Scientist: What surface does the binder cover on this target, an Enterobacterales proteasome subunit beta?

Colleague: It lies across a helix that mixes greasy and acidic side chains, along with neighboring loops, and its tail reaches a strand. All structures and binding outcomes here are computed predictions, not measurements.

Scientist: The target sequence is: MTTVAWDGKTLASDTQASTGDVVCSRNEQKIYTAPSSGWEVYGDKILAIGCSGDCGAEMELQDLMANGMTYATEFLPTFGFSAIAIIGAGRAYVISKKEGDTRANISLQVEPYAIGSGGLIARTAMRCGKDAREAVQVAIEMDCYSGGNVDSFTIDQPAFIIVRKD

The starting 66-residue minibinder is: MGRLMRRLRRRYPRYARELDRLERVFDRFFAFVVRSGEYSSYEAAYRYAFRFAYRAFLSLVFGYKV

Backbone model:
């Protein structure tokens, strides 16, 4: 369970991972930045992604984007997930797939948005004037499945990702 | 991967269905990684696919969510 928030400039996430109601990590990476070889969705260069859902889906998504992802791209049926993929300032794709499906829904998002168990909390906070990092912090305080620290990627800045072990 | 799967099936006999899924997930992902041509050797592609299998194992067997 997770909170990933996009305010049009900054993509932010919590760092908690769990199995059921048991916290397994408070230092789980959910924000990933594109390698030099690049990521593409519908021909648009992807700068960064924030992932929520089944562990492993983040690696599959990264691999598919590395090869150029479209509406026709076939996923393994294994994982359910949601992700926000950053194109540029004010522009992102929201990508989601249910477990069992081999195709993802990909939609353009031009307004602040958030996903995960704390997504509605974060969207509400951003509607009330919080930026993405602040919105994730609110969700960490209110959503029992969000926790740890706040990682982020801001357009034209180095990623702010706290130290990872794994 | 064959040796790892035999060990996992022995260690986690109650998760046979999940481990069958894991083996299929690895096989498809590895084939995809090899087809991409992004790795300098077959061994490098295999190591990347193995990392993926570990992440998939956490999800399939323990329900690990991020």
């Amino acid at each position: 369970m997770t909170t990933v928030a996009w305010d049009g400039k900054t993509l932010a996430s919590d760092t908690q991972a769990s199995t059921g109601d048991v916290v397994c990590s408070r230092n789980e990476q959910k924000i990933y930045t594109a390698p030099s070889s690049g990521w593409e969705v519908y021909g648009d260069k992807i700068l960064a992604i924030g992932c929520s859902g089944d562990c492993g889906a983040e690696m599959e998504l990264q691999d598919l984007m590395a090869n150029g992802m479209t509406y026709a791209t076939e996923f393994l049926p294994t994982f359910g997930f949601s992700a926000i993929a950053i194109i540029g300032a004010g522009r992102a794709y929201v990508i989601s797939k249910k477990e069992g499906d081999t195709r993802a829904n990909i939609s353009l998002q031009v307004e602040p948005y958030a996903i995960g168990s704390g997504g509605l909390i974060a969207r509400t906070a951003m509607r009330c004037g919080k930026d993405a990092r602040e919105a994730v912090q609110v969700a960490i305080e209110m959503d029992c499945y969000s926790g740890g620290n706040v990682d982020s990627f801001t357009i034209d800045q180095p990623a702010f990702i706290i130290v990872r072990k794994d | 991967m064959g040796r790892l799967m035999r060990r996992l099936r022995r260690r986690y006999p109650r998760y046979a269905r999940e481990l069958d899924r894991l083996e299929r997930v690895f096989d498809r992902f590895f084939a995809f990684v090899v087809r991409s041509g992004e790795y300098s050797s077959y061994e490098a592609a295999y190591r990347y696919a193995f990392r993926f299998a570990y992440r998939a194992f956490l999800s399939l067997v323990f329900g690990y969510k991020v």

Does binder edit F32->Y, in helix 2, compromise recognition?

Colleague: No, predicted recognition is about the same. The phenylalanine rests against target D63 and L64, whereas the tyrosine only grazes target L76. Binder Y48 gains a hydrogen bond to the target M59 backbone, perhaps compensating. The starting design remains the incumbent.

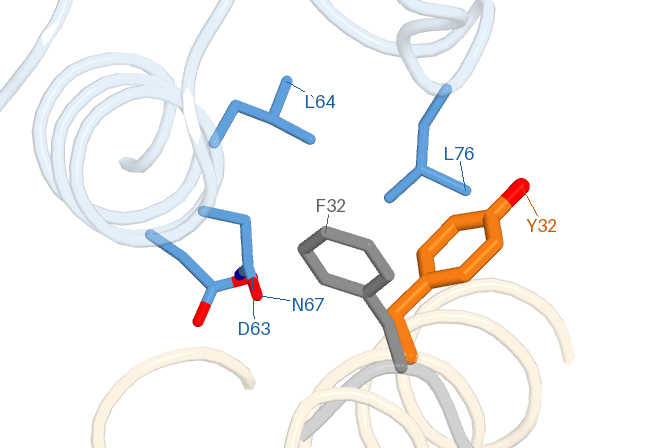
F32->Y near target D63, L64, N67 and L76, with the old side chain gray, the new one orange and target residues blue. Only one of the repeated predictions is pictured each time, with dashes for its possible hydrogen bonds; the text follows the consensus of the predictions, so the two can differ.

Scientist: If we swap in V25->L/F32->Y, does the binder hold on any differently?

Colleague: Yes, it is predicted to hold on better. In helix 2, the longer L25 keeps valine's contact with target T78 and reaches the greasy L76, while binder Y32 lies against target D63 and L64. Since the tyrosine alone changes little, leucine probably supplies the gain, alone or in partnership. This mutant becomes the incumbent.

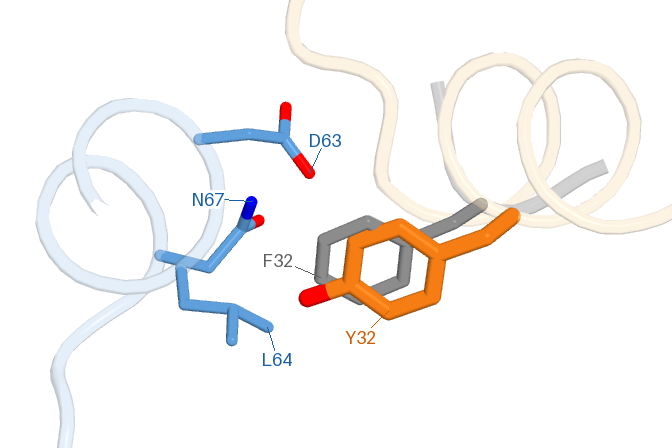
F32->Y beside target D63, L64 and N67.

Scientist: Describe the change in predicted affinity from E38->K.

Colleague: Predicted affinity holds steady. In this binder loop, lysine turns a like-charge encounter with target D63 into a salt bridge, but gives up glutamate's hydrogen bond to target N67. The trade appears even, and the incumbent stays.

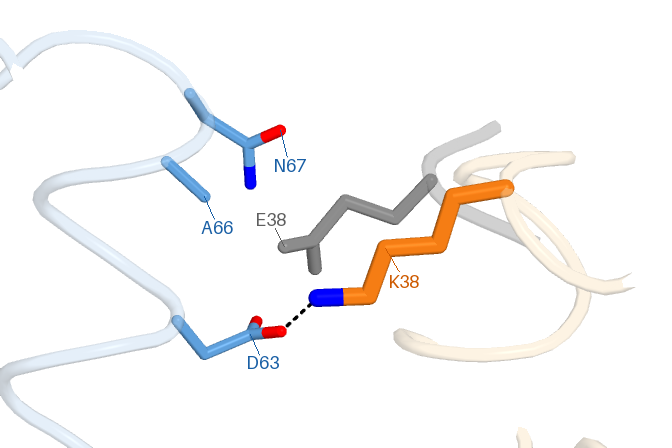
E38->K beside target D63, A66 and N67.

Scientist: Is Y48->W, in helix 3, an upgrade over the incumbent?

Colleague: No, it's a predicted sideways move, and isn't kept. The larger ring still touches target M59 and adds Q62, but loses tyrosine's hydrogen bond to the M59 backbone, which may cancel the benefit.

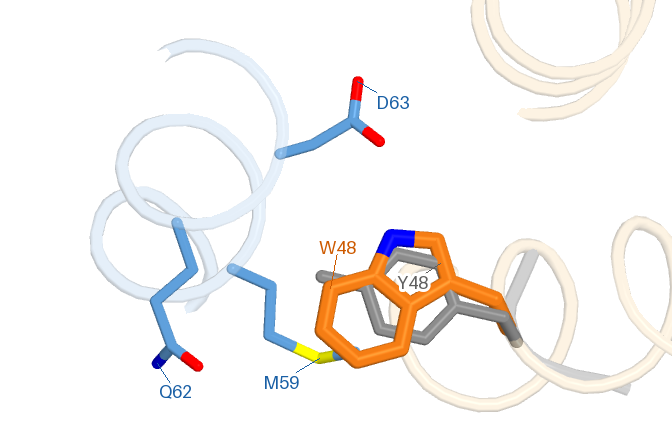
Y48->W beside target M59, Q62 and D63.

Scientist: Does Y32->F/Y64->D still hold onto the target as well?

Colleague: No, it is predicted to hold far less well, with no reliable placement. Binder Y64, in the tail, ordinarily nestles among target A17, T19, C24 and C55 and hydrogen-bonds to E28. Aspartate would remove that ring and put acid beside acid, a plausible cause, though the edits aren't separated.

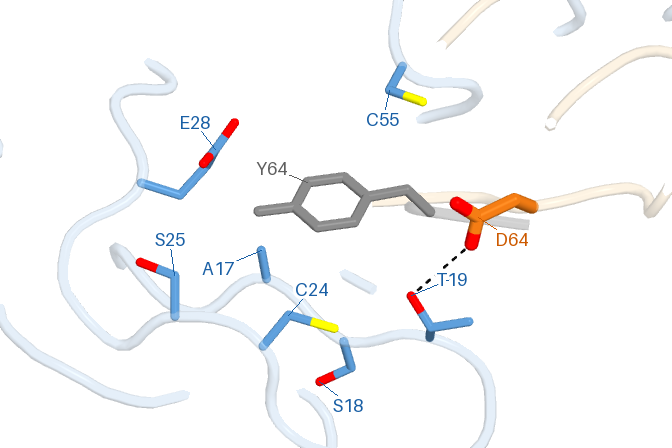
Y64->D amid target A17, T19, C24, E28 and C55.

Scientist: Does R21->E, in helix 2, compromise recognition?

Colleague: No, predicted recognition improves greatly. The arginine only brushes target T78 and E99, while glutamate lies against L76 and P77 and hydrogen-bonds to T78. The whole binder shifts, bringing its E18 to target T78 and its L25 to target M59 and E60. The gain may owe as much to that reseating as to the new bond. This is the new incumbent.

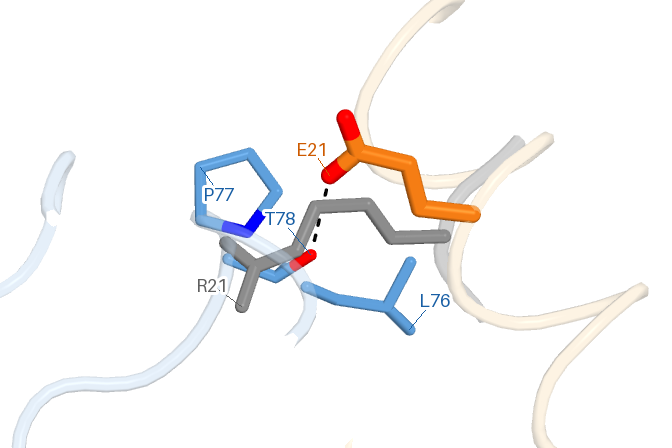
R21->E near target L76, P77 and T78, with the old binder laid onto the new pose.

Scientist: With F52->Y, in helix 3, does the binder hold on any differently?

Colleague: Yes, the modeled hold is better. Either ring contacts target Y32, E58 and M59, so local contacts don't explain it. Elsewhere, binder R35 gains a salt bridge to target D63 and binder S36 meets target P35, suggesting a subtle adjustment of fit. The tyrosine joins the incumbent.

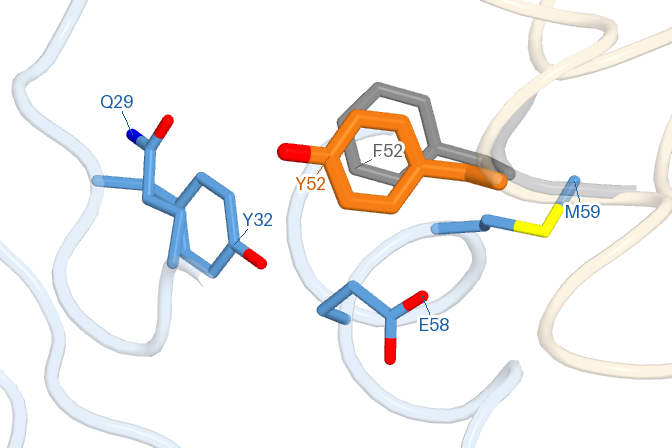
F52->Y beside target Q29, Y32, E58 and M59.

Scientist: What happens to predicted affinity with Y32->F/Y52->Q?

Colleague: Predicted affinity falls. Binder F32 keeps the ring contacts but has no hydroxyl to bond with target W39. Binder Q52 retains target M59 while losing target Y32 and E58, and the salt bridge from binder R35 disappears. Either edit could be responsible, and neither is kept.

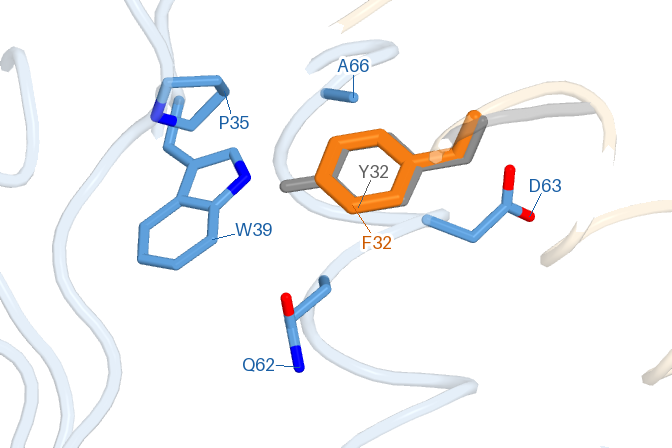
Y32->F beside target P35, W39, Q62, D63 and A66.

Scientist: Is R35->Q, in helix 2, an upgrade?

Colleague: No, it's a large predicted downgrade. Neutral glutamine cannot replace the salt bridge to target D63 and finds no lasting partner. The binder shifts, and its E18, E21 and L25 lose contacts with target T78, P77 and M59, respectively. The arginine seems to help anchor the whole helix.

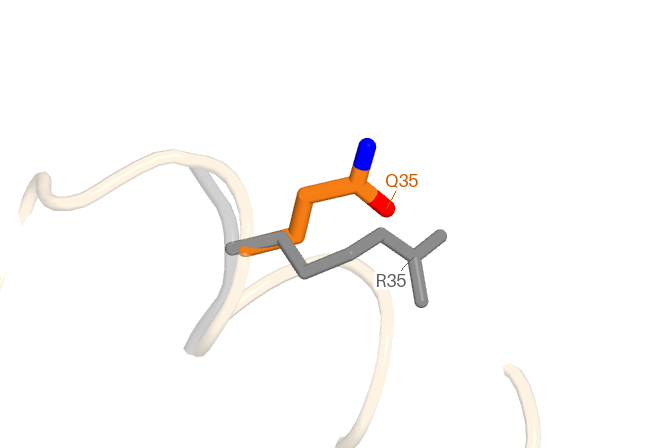
R35->Q, with the old binder laid onto the new pose and no target residue close enough to draw.

Scientist: Does the L22->K mutant still hold on as well?

Colleague: No, its predicted hold is far weaker. This helix 2 leucine only skims target F79, and lysine makes no lasting contact, yet binder E18, E21 and L25 lose those same contacts. Perhaps leucine supports the binder's own helix packing, which a charge would disturb.

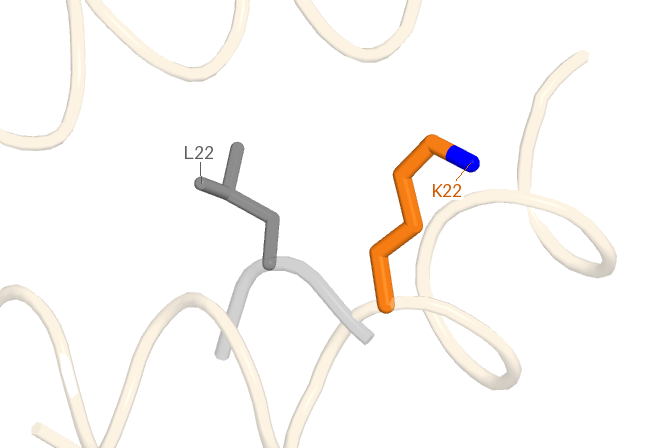
L22->K, with the old binder laid onto the new pose and no target residue close enough to draw.

Scientist: Does R35->S/L60->A compromise recognition?

Colleague: Yes, predicted recognition suffers badly, and the binder's position becomes uncertain. Serine removes the charge that pairs with target D63, echoing the glutamine result. Alanine shortens a helix 3 leucine that just grazes target T78, and its share of the loss is unknown.

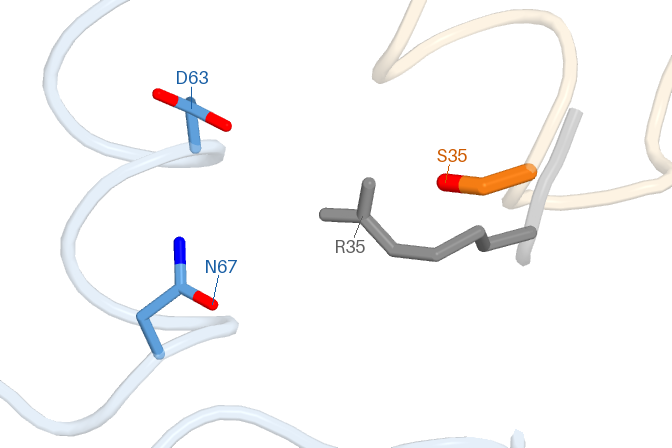
R35->S near target D63 and N67.

Scientist: If we swap in E18->Q/F29->H, both in helix 2, does the hold change?

Colleague: Yes, the binder is predicted to lose much of its hold. Its Q18 still touches target T78, and its H29 keeps target M59 and Q62 while adding a hydrogen bond to D63. However, binder R35 loses its bridge to D63, and binder R55 its bond to the target Q29 backbone. A new bond can accompany a poorer overall fit, though neither edit can be singled out.

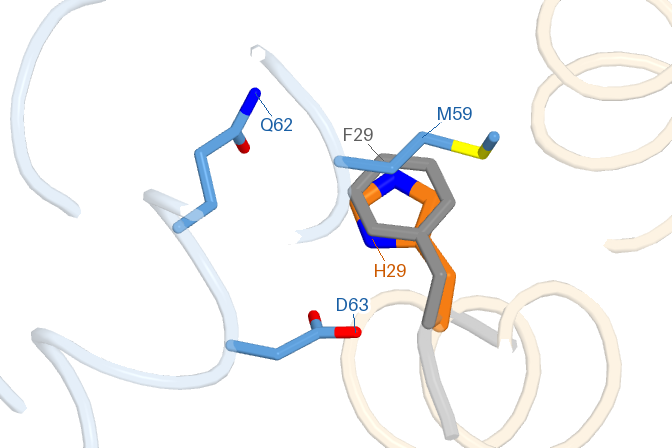
F29->H beside target M59, Q62 and D63.

Scientist: Describe the change in predicted affinity from F29->P/E38->Y.

Colleague: Predicted affinity falls sharply, and no dependable binding position emerges. Proline removes the ring lying on target M59 and Q62 and probably kinks helix 2. The loop tyrosine replaces a glutamate touching target P35, and may also contribute.

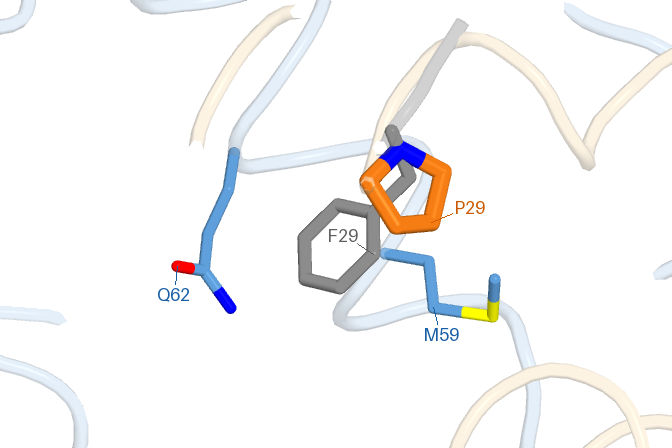
F29->P near target M59 and Q62, with the mutant laid onto the earlier design's pose.

Scientist: Is R55->S, in helix 3, an upgrade?

Colleague: No, it's a steep predicted downgrade. Arginine forms salt bridges with target E28 and E58 and hydrogen bonds with target Y32 and the Q29 backbone. Serine keeps only the contact with target C55. This acidic spot evidently suits a long, positive side chain able to serve several partners.

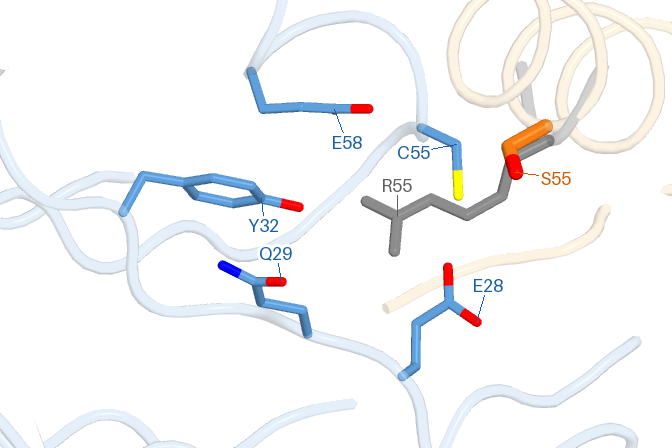
R55->S amid target E28, Q29, Y32, C55 and E58.

Scientist: Does Y32->N/K65->R still hold on as well?

Colleague: No, it is expected to hold far less well. In the tail, R65 keeps the backbone bond to target S18, touches M1 and G53, and gains a salt bridge to D54. But binder N32 abandons the tyrosine's site among target P35, W39, Q62, D63 and A66, and the binder shifts. The missing ring is the likelier culprit, though it isn't isolated.

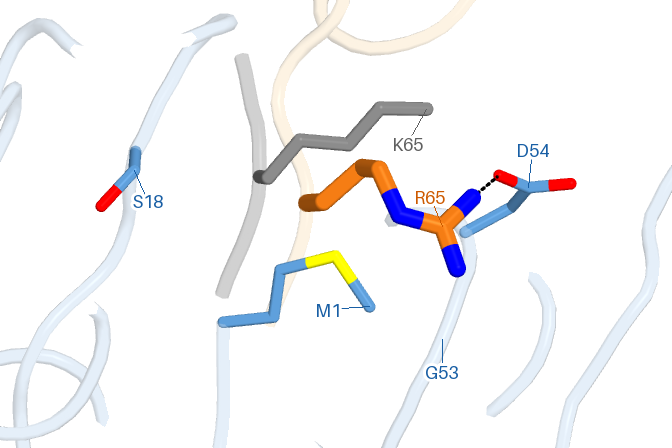
K65->R beside target M1, S18, G53 and D54.

Scientist: Does L22->W/K65->Y compromise recognition?

Colleague: Yes, predicted recognition is heavily compromised. Binder Y65 keeps the backbone bond to target S18 and adds contact with M1, while binder W22 has no lasting target partner. Binder R55 loses its hydrogen bonds to target Q29 and Y32. Tryptophan may fit leucine's place as poorly as lysine does, but the tail edit could matter too.

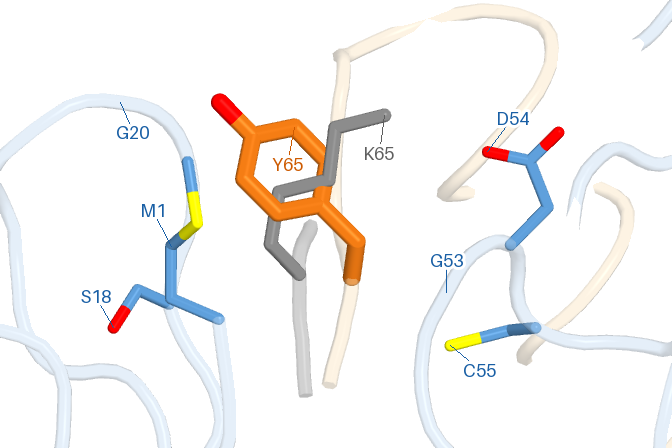
K65->Y near target M1, S18, G53 and D54.

Scientist: With A44->K/S59->H, both in helix 3, does the binder hold on any differently?

Colleague: Yes, its predicted hold weakens. Binder position 44 stays clear of the target either way. Binder H59 trades serine's contact with target C55 for D54 and F79, hydrogen-bonding to D54, while binder E18, E21 and L25 lose contacts. The larger side chain may disturb the seating, though the lysine can't be excluded.

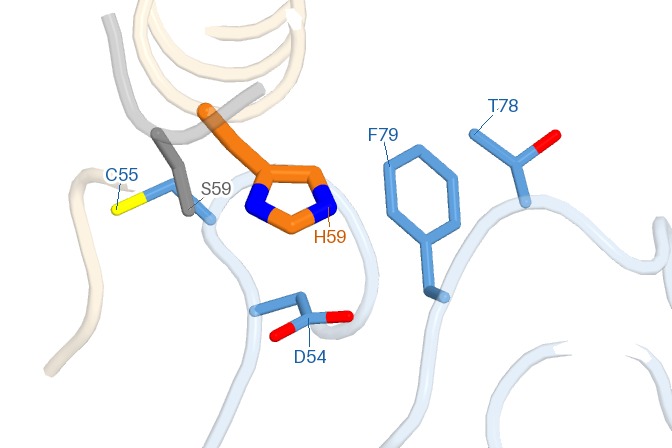
S59->H near target D54, C55, T78 and F79.

Scientist: How does predicted affinity change with Y52->F/Y64->F?

Colleague: Predicted affinity drops a long way. Both rings keep their neighbors, but binder F64 cannot hydrogen-bond to target E28, and binder R35 loses its bridge to target D63. Reverting position 52 undoes an earlier gain, and the size of this drop suggests that the hydroxyl at 64 matters too.

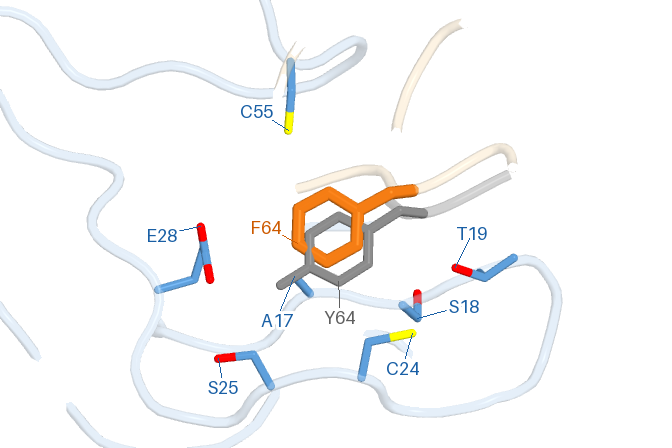
Y64->F amid target A17, C24, E28 and C55.

Scientist: Which design comes out best overall?

Colleague: The incumbent carrying R21->E/V25->L/F32->Y/F52->Y. It is predicted to bind far better than the start, with a confidently modeled interface.

Its sequence is: MGRLMRRLRRRYPRYARELDELERLFDRFFAYVVRSGEYSSYEAAYRYAFRYAYRAFLSLVFGYKV

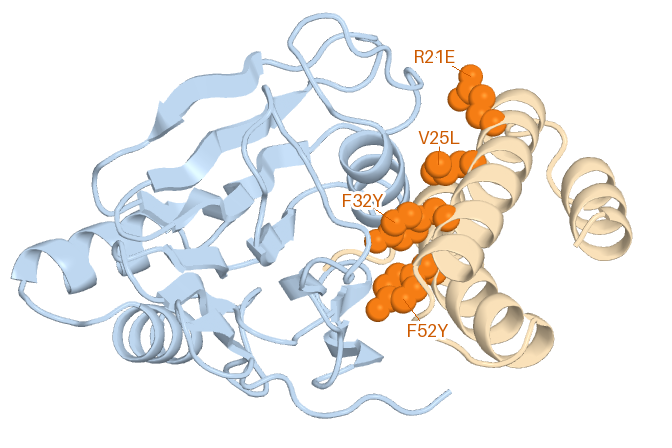
The final complex, with the target pale blue, the binder pale orange and side chains that differ from the start as orange spheres.

Scientist: So what does this target want from a binder?

Colleague: The predictions favor arginines at binder positions 35 and 55, the first facing target D63 and the second E28 and E58. Along helix 2, they favor glutamate at 21 to bond with target T78, leucine at 25 against target M59, L76 and F79, and tyrosine at 32 reaching target W39. They also favor tyrosine at binder 52, over target Y32, E58 and M59, and probably at binder 64, whose hydroxyl meets target E28. Leucine at binder 22 seems worth keeping despite its slight contact, as do, less certainly, phenylalanine at 29 and a small residue at 59.

They argue against neutralizing either arginine or putting lysine at 22, and more tentatively against proline within helix 2 or stripping the rings from 32, 52 and 64. Above all, they disfavor gaining a local contact at the expense of how the whole binder sits.